The target was the viral A-type inclusion protein from Mucilaginibacter, possibly a single domain of it: MKHLPILALIALLFFSCKDNTRDEKALLSDILKVHDKVMMKDEALMKNKSRVDSLLKLPAKDTTEKAALKSIGMKLTAADDTMGSWMNKFQTDMSGKSHDEVIKYYTDQKKQVMAVDSLVNTAISDADKYFSTHK

The starting binder was a 121-residue nanobody, numbered sequentially along its chain: QVQLVETGGGSVQAGDSLTLSCAASERISDFLIMGWYRQVPGKEREPVAALGTIPDKANYADSVEGRFTISRDNAKNTMYLRMSSLKPEDTAVYYCAALLYDEDSGLQDYWGQGTQVTVSS

Structure prediction before any mutation:
């Protein structure tokens, strides 16, 4: 039994090292969950944008409908651009970064991807609402 | 609350240039999207230009593309719309608009009071 304390001490040191990276992994996991939700909405964005673009090529019944379609179209474009840019810039390789640097980066990126998700959802919802009330 | 104040409107001749400014009470780098709308009396507001912050990418209405340029100056906390080759159909009230994301309240829309642009033939 005299040898067990040494092994237990080594195990405690490894557990302590793992605890220092749990916050990093938790933030990354939160980011990736939102990323997956946003990626699943890419098809809905493109479908709504294509539908708006097609309708804008037709003669408008009145100027109110055309203005609403232009507004929805620009919102869909802005959402698509913002989503694509965030996904292109997001990096998971934190080699050479301190713990504090990684936490700051992931905390900031979590806020950004949540904003992207909200923008994408709102653009899709506005388009869906318009189409549910206009044929 | 976020306040947006437009300046730089006025009366010009067709073919002239004019630059609108939109001063914000919050840091414009914190906005998700900023943009310009315009309204002709008796018609609905229509989008003119939008500028995202992730990344800085501008989008324009077809009627103004190639003539108008949206930009921002984070140090001055101001967004701009540079309008060149102005036409009488550009006559409208121009509104600055912004979207801010807040973790508690979600996306919030903010609008300025508007500035008149009049383009004579």
């Amino acid at each position: 039994m005299k040898h067990l304390p040494i092994l237990a001490l080594i195990a405690l040191l490894f557990f302590s090292c793992k605890d220092n990276t749990r916050d990093e992994k938790a933030l990354l996991s939160d980011i990736l969950k939102v990323h997956d939700k946003v990626m699943m909405k890419d098809e809905a964005l493109m479908k709504n944008k294509s539908r708006v673009d097609s309708l804008l090529k037709l003669p408008a019944k009145d100027t109110t409908e055309k203005a609403a379609l232009k507004s929805i179209g620009m919102k869909l474009t802005a959402a698509d651009d913002t989503m694509g840019s965030w996904m292109n810039k997001f990096q998971t390789d934190m080699s050479g970064k301190s713990h504090d640097e990684v936490i700051k980066y992931y905390t900031d990126q979590k806020k950004q991807v949540m904003a992207v998700d909200s923008l994408v959802n709102t653009a899709i919802s506005d388009a869906d609402k318009y189409f549910s009330t206009h044929k | 609350q976020v306040q947006l104040v437009e300046t730089g409107g006025g009366s010009v001749q067709a073919g002239d240039s004019l630059t609108l400014s939109c001063a914000a009470s919050e840091r414009i780098s914190d906005f998700l999207i900023m943009g310009w709308y315009r309204q002709v009396p008796g018609k609905e507001r229509e989008p003119v230009a939008a500028l995202g912050t992730i990344p800085d990418k501008a989008n324009y209405a077809d009627s103004v593309e190639g003539r108008f340029t949206i930009s921002r100056d984070n140090a001055k906390n101001t967004m701009y719309l540079r309008m060149s080759s102005l036409k009488p159909e550009d006559t409208a009230v121009y509104y600055c608009a912004a979207l801010l994301y807040d973790e508690d309240s979600g996306l919030q829309d903010y609008w300025g009071q508007g500035t008149q642009v009049t383009v004579s033939s």

The target's site was helical and spanned two stretches, Thr63 to Lys89 and Lys111 to Thr122. The binder's framework and CDR2 lay mostly along the first, and CDR1 and CDR3 along the second. All structures and effects on binding were computed, not measured. Each trial was compared with its parent, the best design up to that point.

Trial 1 changed leucine 32 to asparagine in CDR1, where the leucine had packed against the target's Ala115 and Leu119. Predicted affinity diminished relative to the parent. No reliable pose emerged, but a short polar amide probably covered this nonpolar patch poorly.

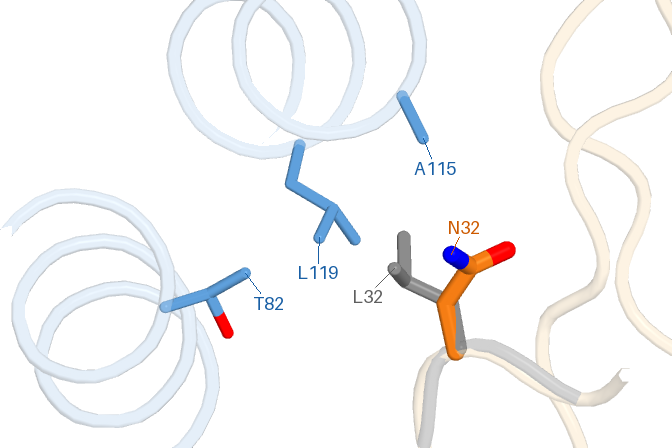
Leucine 32 to asparagine near target Ala115 and Leu119, with the old side chain gray, the new one orange and target residues blue. Here and below, any dashes link polar atoms that lie close in one sampled model; the text goes by what most predictions agree on, which may be fewer bonds.

Trial 2 changed the same leucine 32 to tryptophan, again at target Ala115 and Leu119. Predicted binding went sharply down. The complex could not be modelled with confidence, though the indole may have been too bulky for the space.

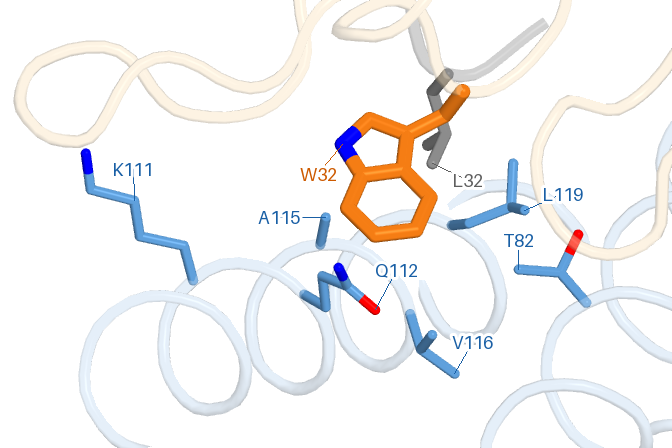
Leucine 32 to tryptophan, with target Gln112, Ala115, Val116 and Leu119.

Trial 3 changed asparagine 59 to leucine in CDR2, where the amide had hydrogen-bonded to target Asp81. This tended to improve binding in the model, and Leu59 was carried forward. It packed against target Thr77 and Ala78, and covering their methyl groups was probably worth more than a hydrogen bond that competed with water.

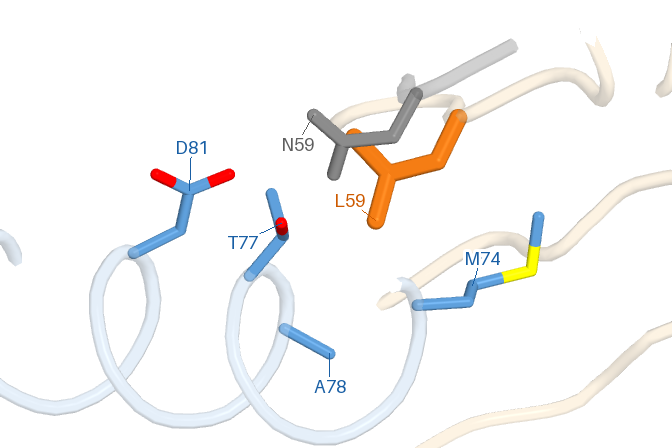
Asparagine 59 to leucine, with target Thr77, Ala78 and Asp81.

Trial 4 changed glycine 52 to leucine, at a CDR2 position with no lasting target contact. Predicted affinity improved greatly, and Leu52 joined the parent. It reached target Ala78, apparently filling a gap above that small residue. The binder's Lys57 stopped packing against target Asp81 but kept their salt bridge.

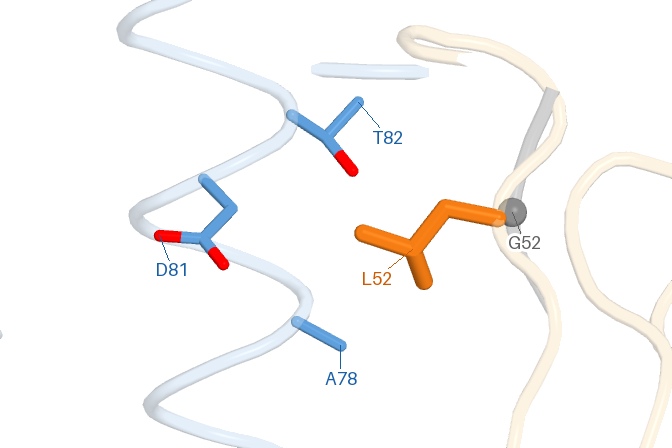
Glycine 52 to leucine, with target Ala78, Asp81 and Thr82.

Trial 5 changed isoleucine 54 to leucine in CDR2. The isoleucine had touched target Thr82 and Gln112 and made a backbone hydrogen bond to Thr82. Predicted binding stayed about flat, so the parent stood. The leucine kept that bond but shifted toward target Ser85 and Trp86, while binder Leu32 lost target Ala115. The isomers seemingly offered comparable packing.

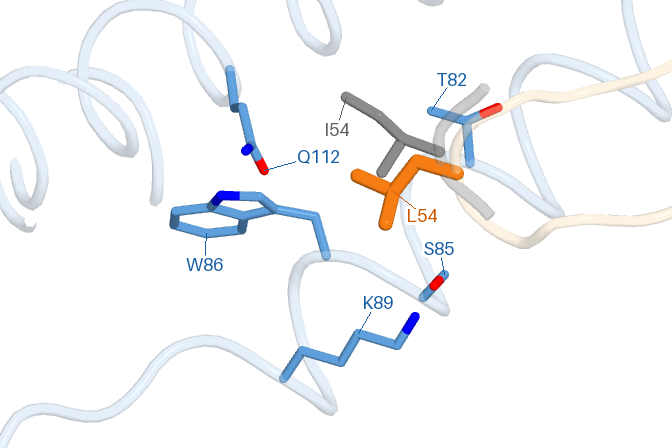
Isoleucine 54 to leucine, with target Thr82, Ser85, Trp86 and Gln112.

Trial 6 combined isoleucine 54 to lysine, lysine 57 to asparagine and, in CDR3, tyrosine 101 to tryptophan. On the target, Ile54 had contacted Thr82 and Gln112, Lys57 had paired with Asp81, and Tyr101 had lain against Met114, Ala115 and Ser118. The set was predicted to worsen binding. Trp101 added target Lys111 and a hydrogen bond to Ser118, but Lys54 held only Gln112 and Asn57 hardly reached Asp81. The CDR2 losses may have outweighed the gains, though no substitution was isolated.

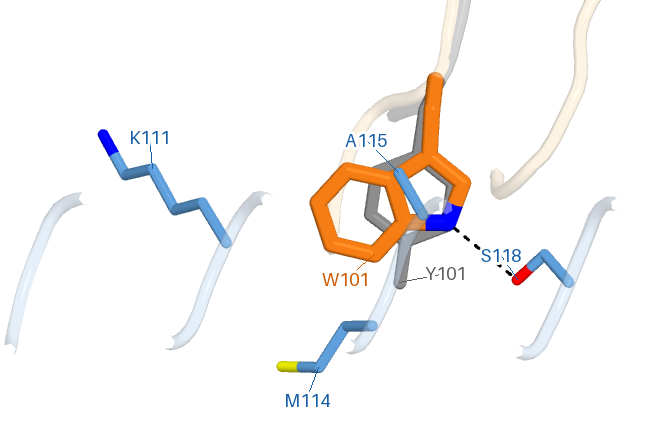
Tyrosine 101 to tryptophan, with target Lys111, Met114, Ala115 and Ser118.

Trial 7 combined leucine 59 to phenylalanine, tyrosine 101 to tryptophan and leucine 107 to valine. Leu59 had covered target Thr77 and Ala78, Tyr101 the Met114 patch, and Leu107, in CDR3, Ser118 and Thr122. Predicted affinity was much diminished. Trp101 again bonded to target Ser118, but Phe59 lost Ala78 and the shorter Val107 lost Thr122. Binder Leu32 and Ile33 also let go of target Ala115 and Leu119 respectively as contacts formed elsewhere, suggesting a shifted fit.

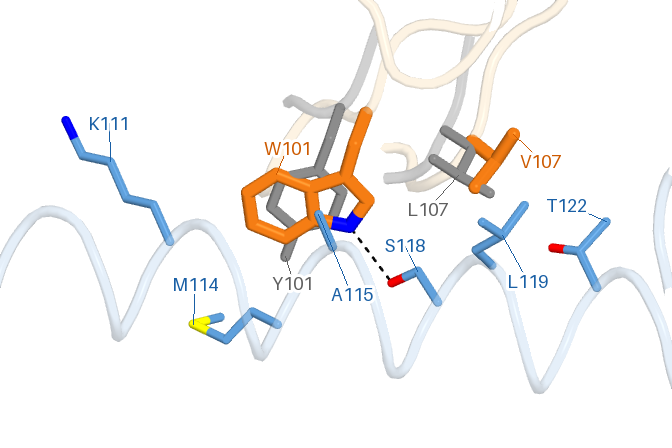
Tyrosine 101 to tryptophan and leucine 107 to valine, with target Met114, Ala115, Ser118 and Thr122.

Trial 8 changed leucine 99 to phenylalanine, tyrosine 101 to arginine and leucine 107 to proline, all in CDR3. Leu99 had only grazed target Leu119, while the other two had covered the surface from Met114 to Thr122. Computed binding fell steeply. Phe99 gained target Ser118, Leu119 and Thr122, and binder Asp109 formed a salt bridge with target Lys75. Arg101 bonded to target Ser118 but lost Ala115, and Pro107 lost Thr122. Proline may have strained the loop, but the contacts alone did not explain so large a drop.

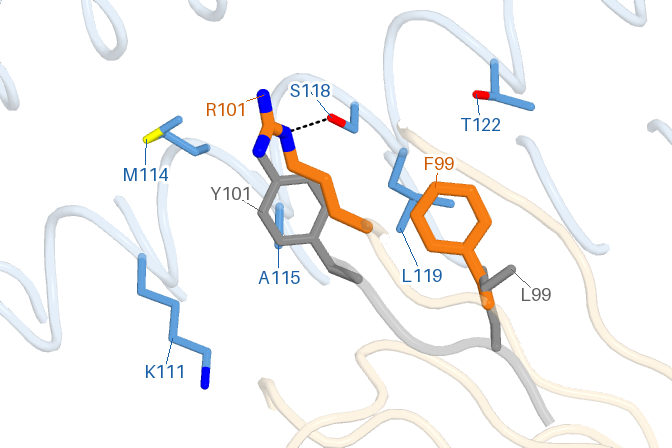
Tyrosine 101 to arginine and leucine 99 to phenylalanine, with target Met114, Ala115, Ser118, Leu119 and Thr122.

Trial 9 combined isoleucine 54 to leucine, leucine 59 to asparagine and glutamate 103 to proline. Ile54 had met target Thr82 and Gln112, Leu59 had met Thr77 and Ala78, and Glu103, in CDR3, had brushed Met114. The combination tended to weaken modelled binding. Leu54 moved toward target Ser85 and Trp86, Asn59 regained its bond to Asp81, and Pro103 touched Lys111. Reversing trial 3 was the likeliest cost, although the proline was never tested alone.

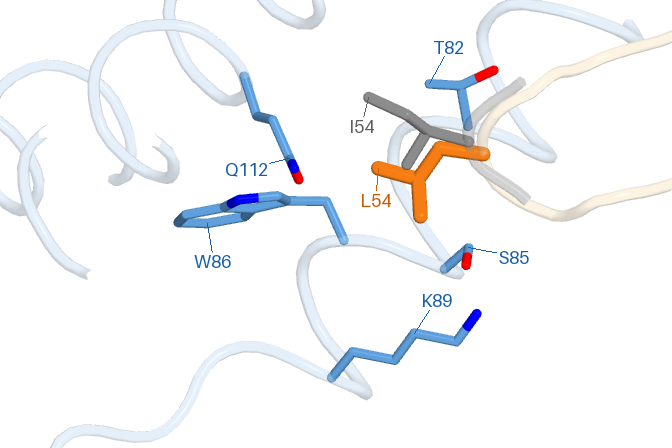
Isoleucine 54 to leucine, with target Thr82, Ser85, Trp86 and Gln112.

Trial 10 changed alanine 50 to tyrosine in CDR2, where the alanine had scarcely reached target Met74. Predicted affinity was roughly retained, and the parent was kept. The ring packed on target Met74 and Ala78, but target Lys70 lost its salt bridge with binder Glu46 and its contact with binder Pro47. Gain and loss plausibly cancelled.

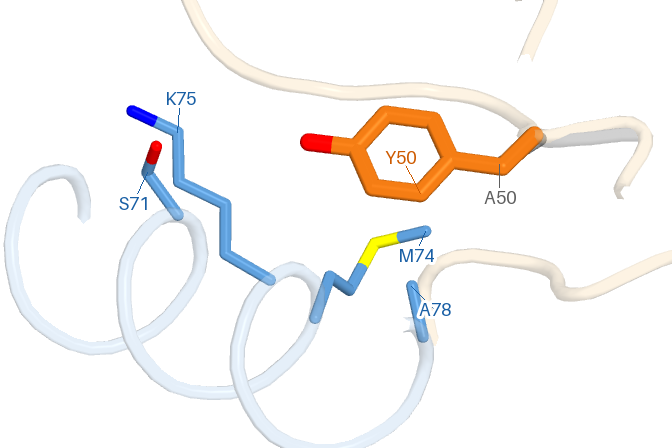
Alanine 50 to tyrosine, with target Met74 and Ala78.

Trial 11 changed serine 29 to aspartate, at a CDR1 position with no persistent target contact. Predicted binding was essentially level, and the substitution was dropped. Binder Ile54 picked up target Trp86, but the aspartate found no partner, so its charge probably stayed in solvent.

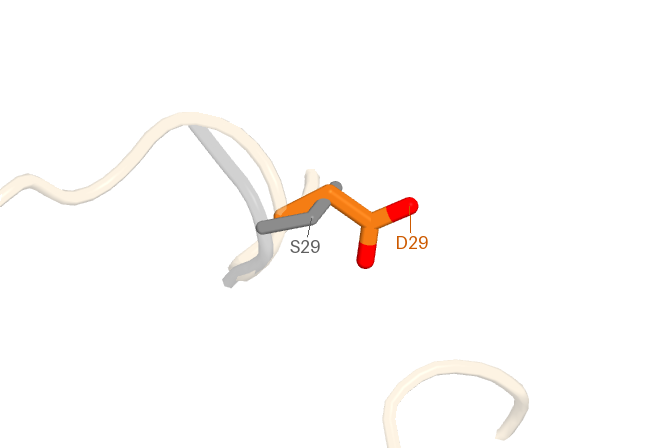
Serine 29 to aspartate, with no target residue near enough to draw.

Trial 12 changed leucine 32 to glutamine, opposite target Ala115 and Leu119. This tended to leave predicted binding alone, and Leu32 stayed. Glutamine kept both contacts. Nearby, binder Ile33 lost target Leu119 and binder Ile54 stopped packing on target Thr82, while binder Tyr37 bonded to target Ser71. Glutamine's extra methylene may have supplied reach that asparagine lacked, suggesting size mattered more than polarity, though those trials had different parents.

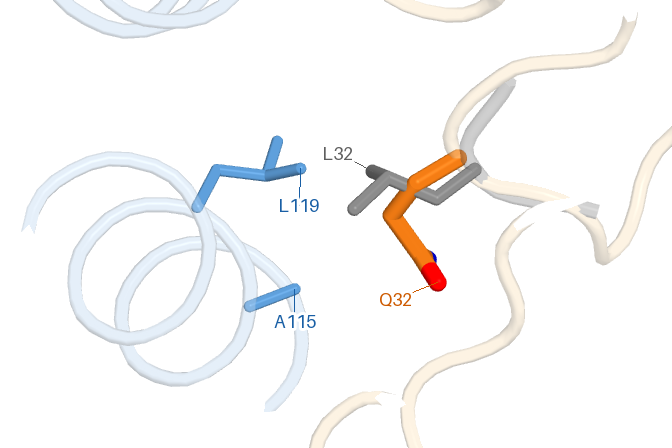
Leucine 32 to glutamine, with target Ala115 and Leu119.

Trial 13 combined leucine 32 to phenylalanine, leucine 59 to tyrosine and tyrosine 101 to glutamate. The old residues had covered target Ala115 and Leu119, Thr77 and Ala78, and the Met114 patch, respectively. Predicted affinity dropped far below the parent's. No dependable pose was found. Crowding by the rings or a carboxylate on a largely nonpolar surface could each have contributed.

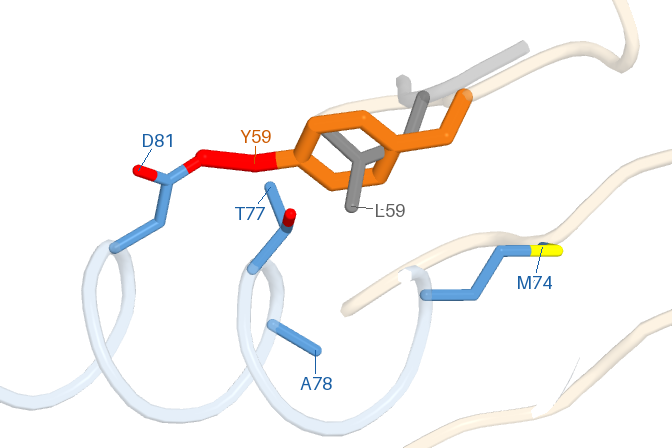
Leucine 59 to tyrosine, with target Met74, Thr77, Ala78 and Asp81.

Trial 14 changed proline 55 to threonine, lysine 57 to asparagine and leucine 59 to phenylalanine, all in CDR2. These had engaged target Ser85, Asp81, and Thr77 with Ala78, respectively. Computed binding was far lower. The pose was too uncertain to read, but losing the positive charge beside target Asp81 and enlarging position 59 were both plausible causes.

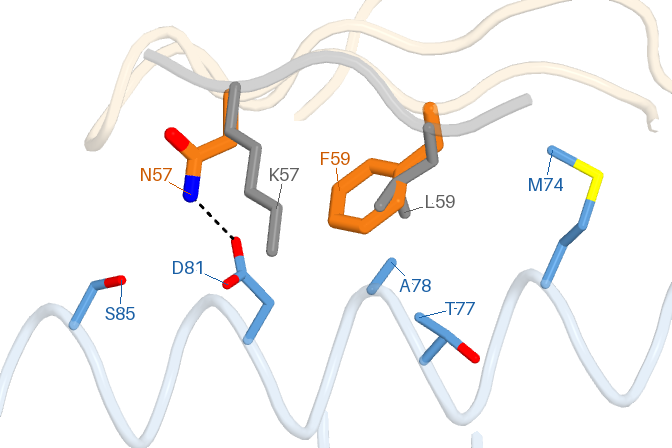
Leucine 59 to phenylalanine and lysine 57 to asparagine, with target Thr77, Ala78 and Asp81.

Trial 15 changed leucine 52 to lysine, where the leucine had rested on target Ala78. This was predicted to worsen binding greatly. The lysine left Ala78 to lie along target Asp81 and Thr82 and bond to Ser85, and binder Ile54 lost its backbone bond to Thr82. The new contacts apparently could not replace nonpolar cover over the alanine.

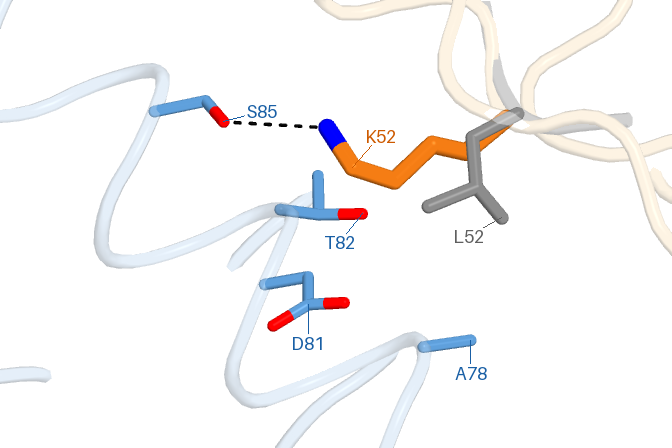
Leucine 52 to lysine, with target Ala78, Asp81, Thr82 and Ser85.

Trial 16 changed threonine 53 to isoleucine, isoleucine 54 to leucine and proline 55 to alanine in CDR2. Thr53 had no regular partner, Ile54 had contacted target Thr82 and Gln112, and Pro55 had touched Ser85. Predicted affinity improved, and all three were kept. Ile53 stayed off the target and Ala55 only skimmed it. Leu54 packed on target Thr82 and Gln112, its backbone bond moving to Lys89, and binder Lys57 packed against target Asp81 again. Since Leu54 alone had been neutral, its altered neighbours may have let the loop reseat, but no single substitution could be credited.

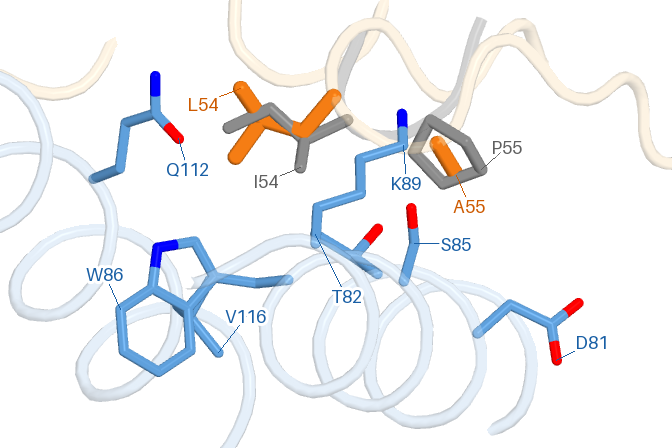
Isoleucine 54 to leucine and proline 55 to alanine, with target Thr82, Ser85, Lys89 and Gln112.

The best design carried Leu52, Ile53, Leu54, Ala55 and Leu59, had a confidently modelled interface, and was predicted to bind far better than the start: QVQLVETGGGSVQAGDSLTLSCAASERISDFLIMGWYRQVPGKEREPVAALLILADKALYADSVEGRFTISRDNAKNTMYLRMSSLKPEDTAVYYCAALLYDEDSGLQDYWGQGTQVTVSS

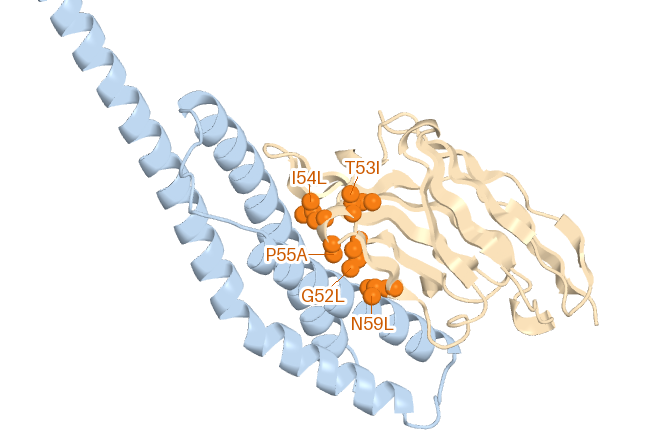
The whole final complex, with the target pale blue, the binder pale orange and the changed side chains as orange spheres.

The predictions favored medium aliphatic side chains in CDR2: leucine at 52 over target Ala78, leucine at 59 over Thr77 and Ala78, and leucine or isoleucine at 54 against Thr82 and Gln112. On the other stretch, they favored leucine or glutamine at binder position 32 against target Ala115 and Leu119. The best design also retained Tyr101 on target Met114, Ala115 and Ser118, Leu107 on Ser118 and Thr122, and Ile33 on Leu119. Binder Lys57 and Glu46 supplied salt bridges to target Asp81 and Lys70, and framework Pro47 lay against Lys70, Ser71 and Met74.

The predictions disfavored glycine or lysine at 52, asparagine at 59, and asparagine or tryptophan at 32. Aromatics at 59, asparagine at 57 and replacements at 101 or 107 appeared only in combinations that fared worse, so the case against each was less certain. Added contacts did not reliably help when established packing was lost.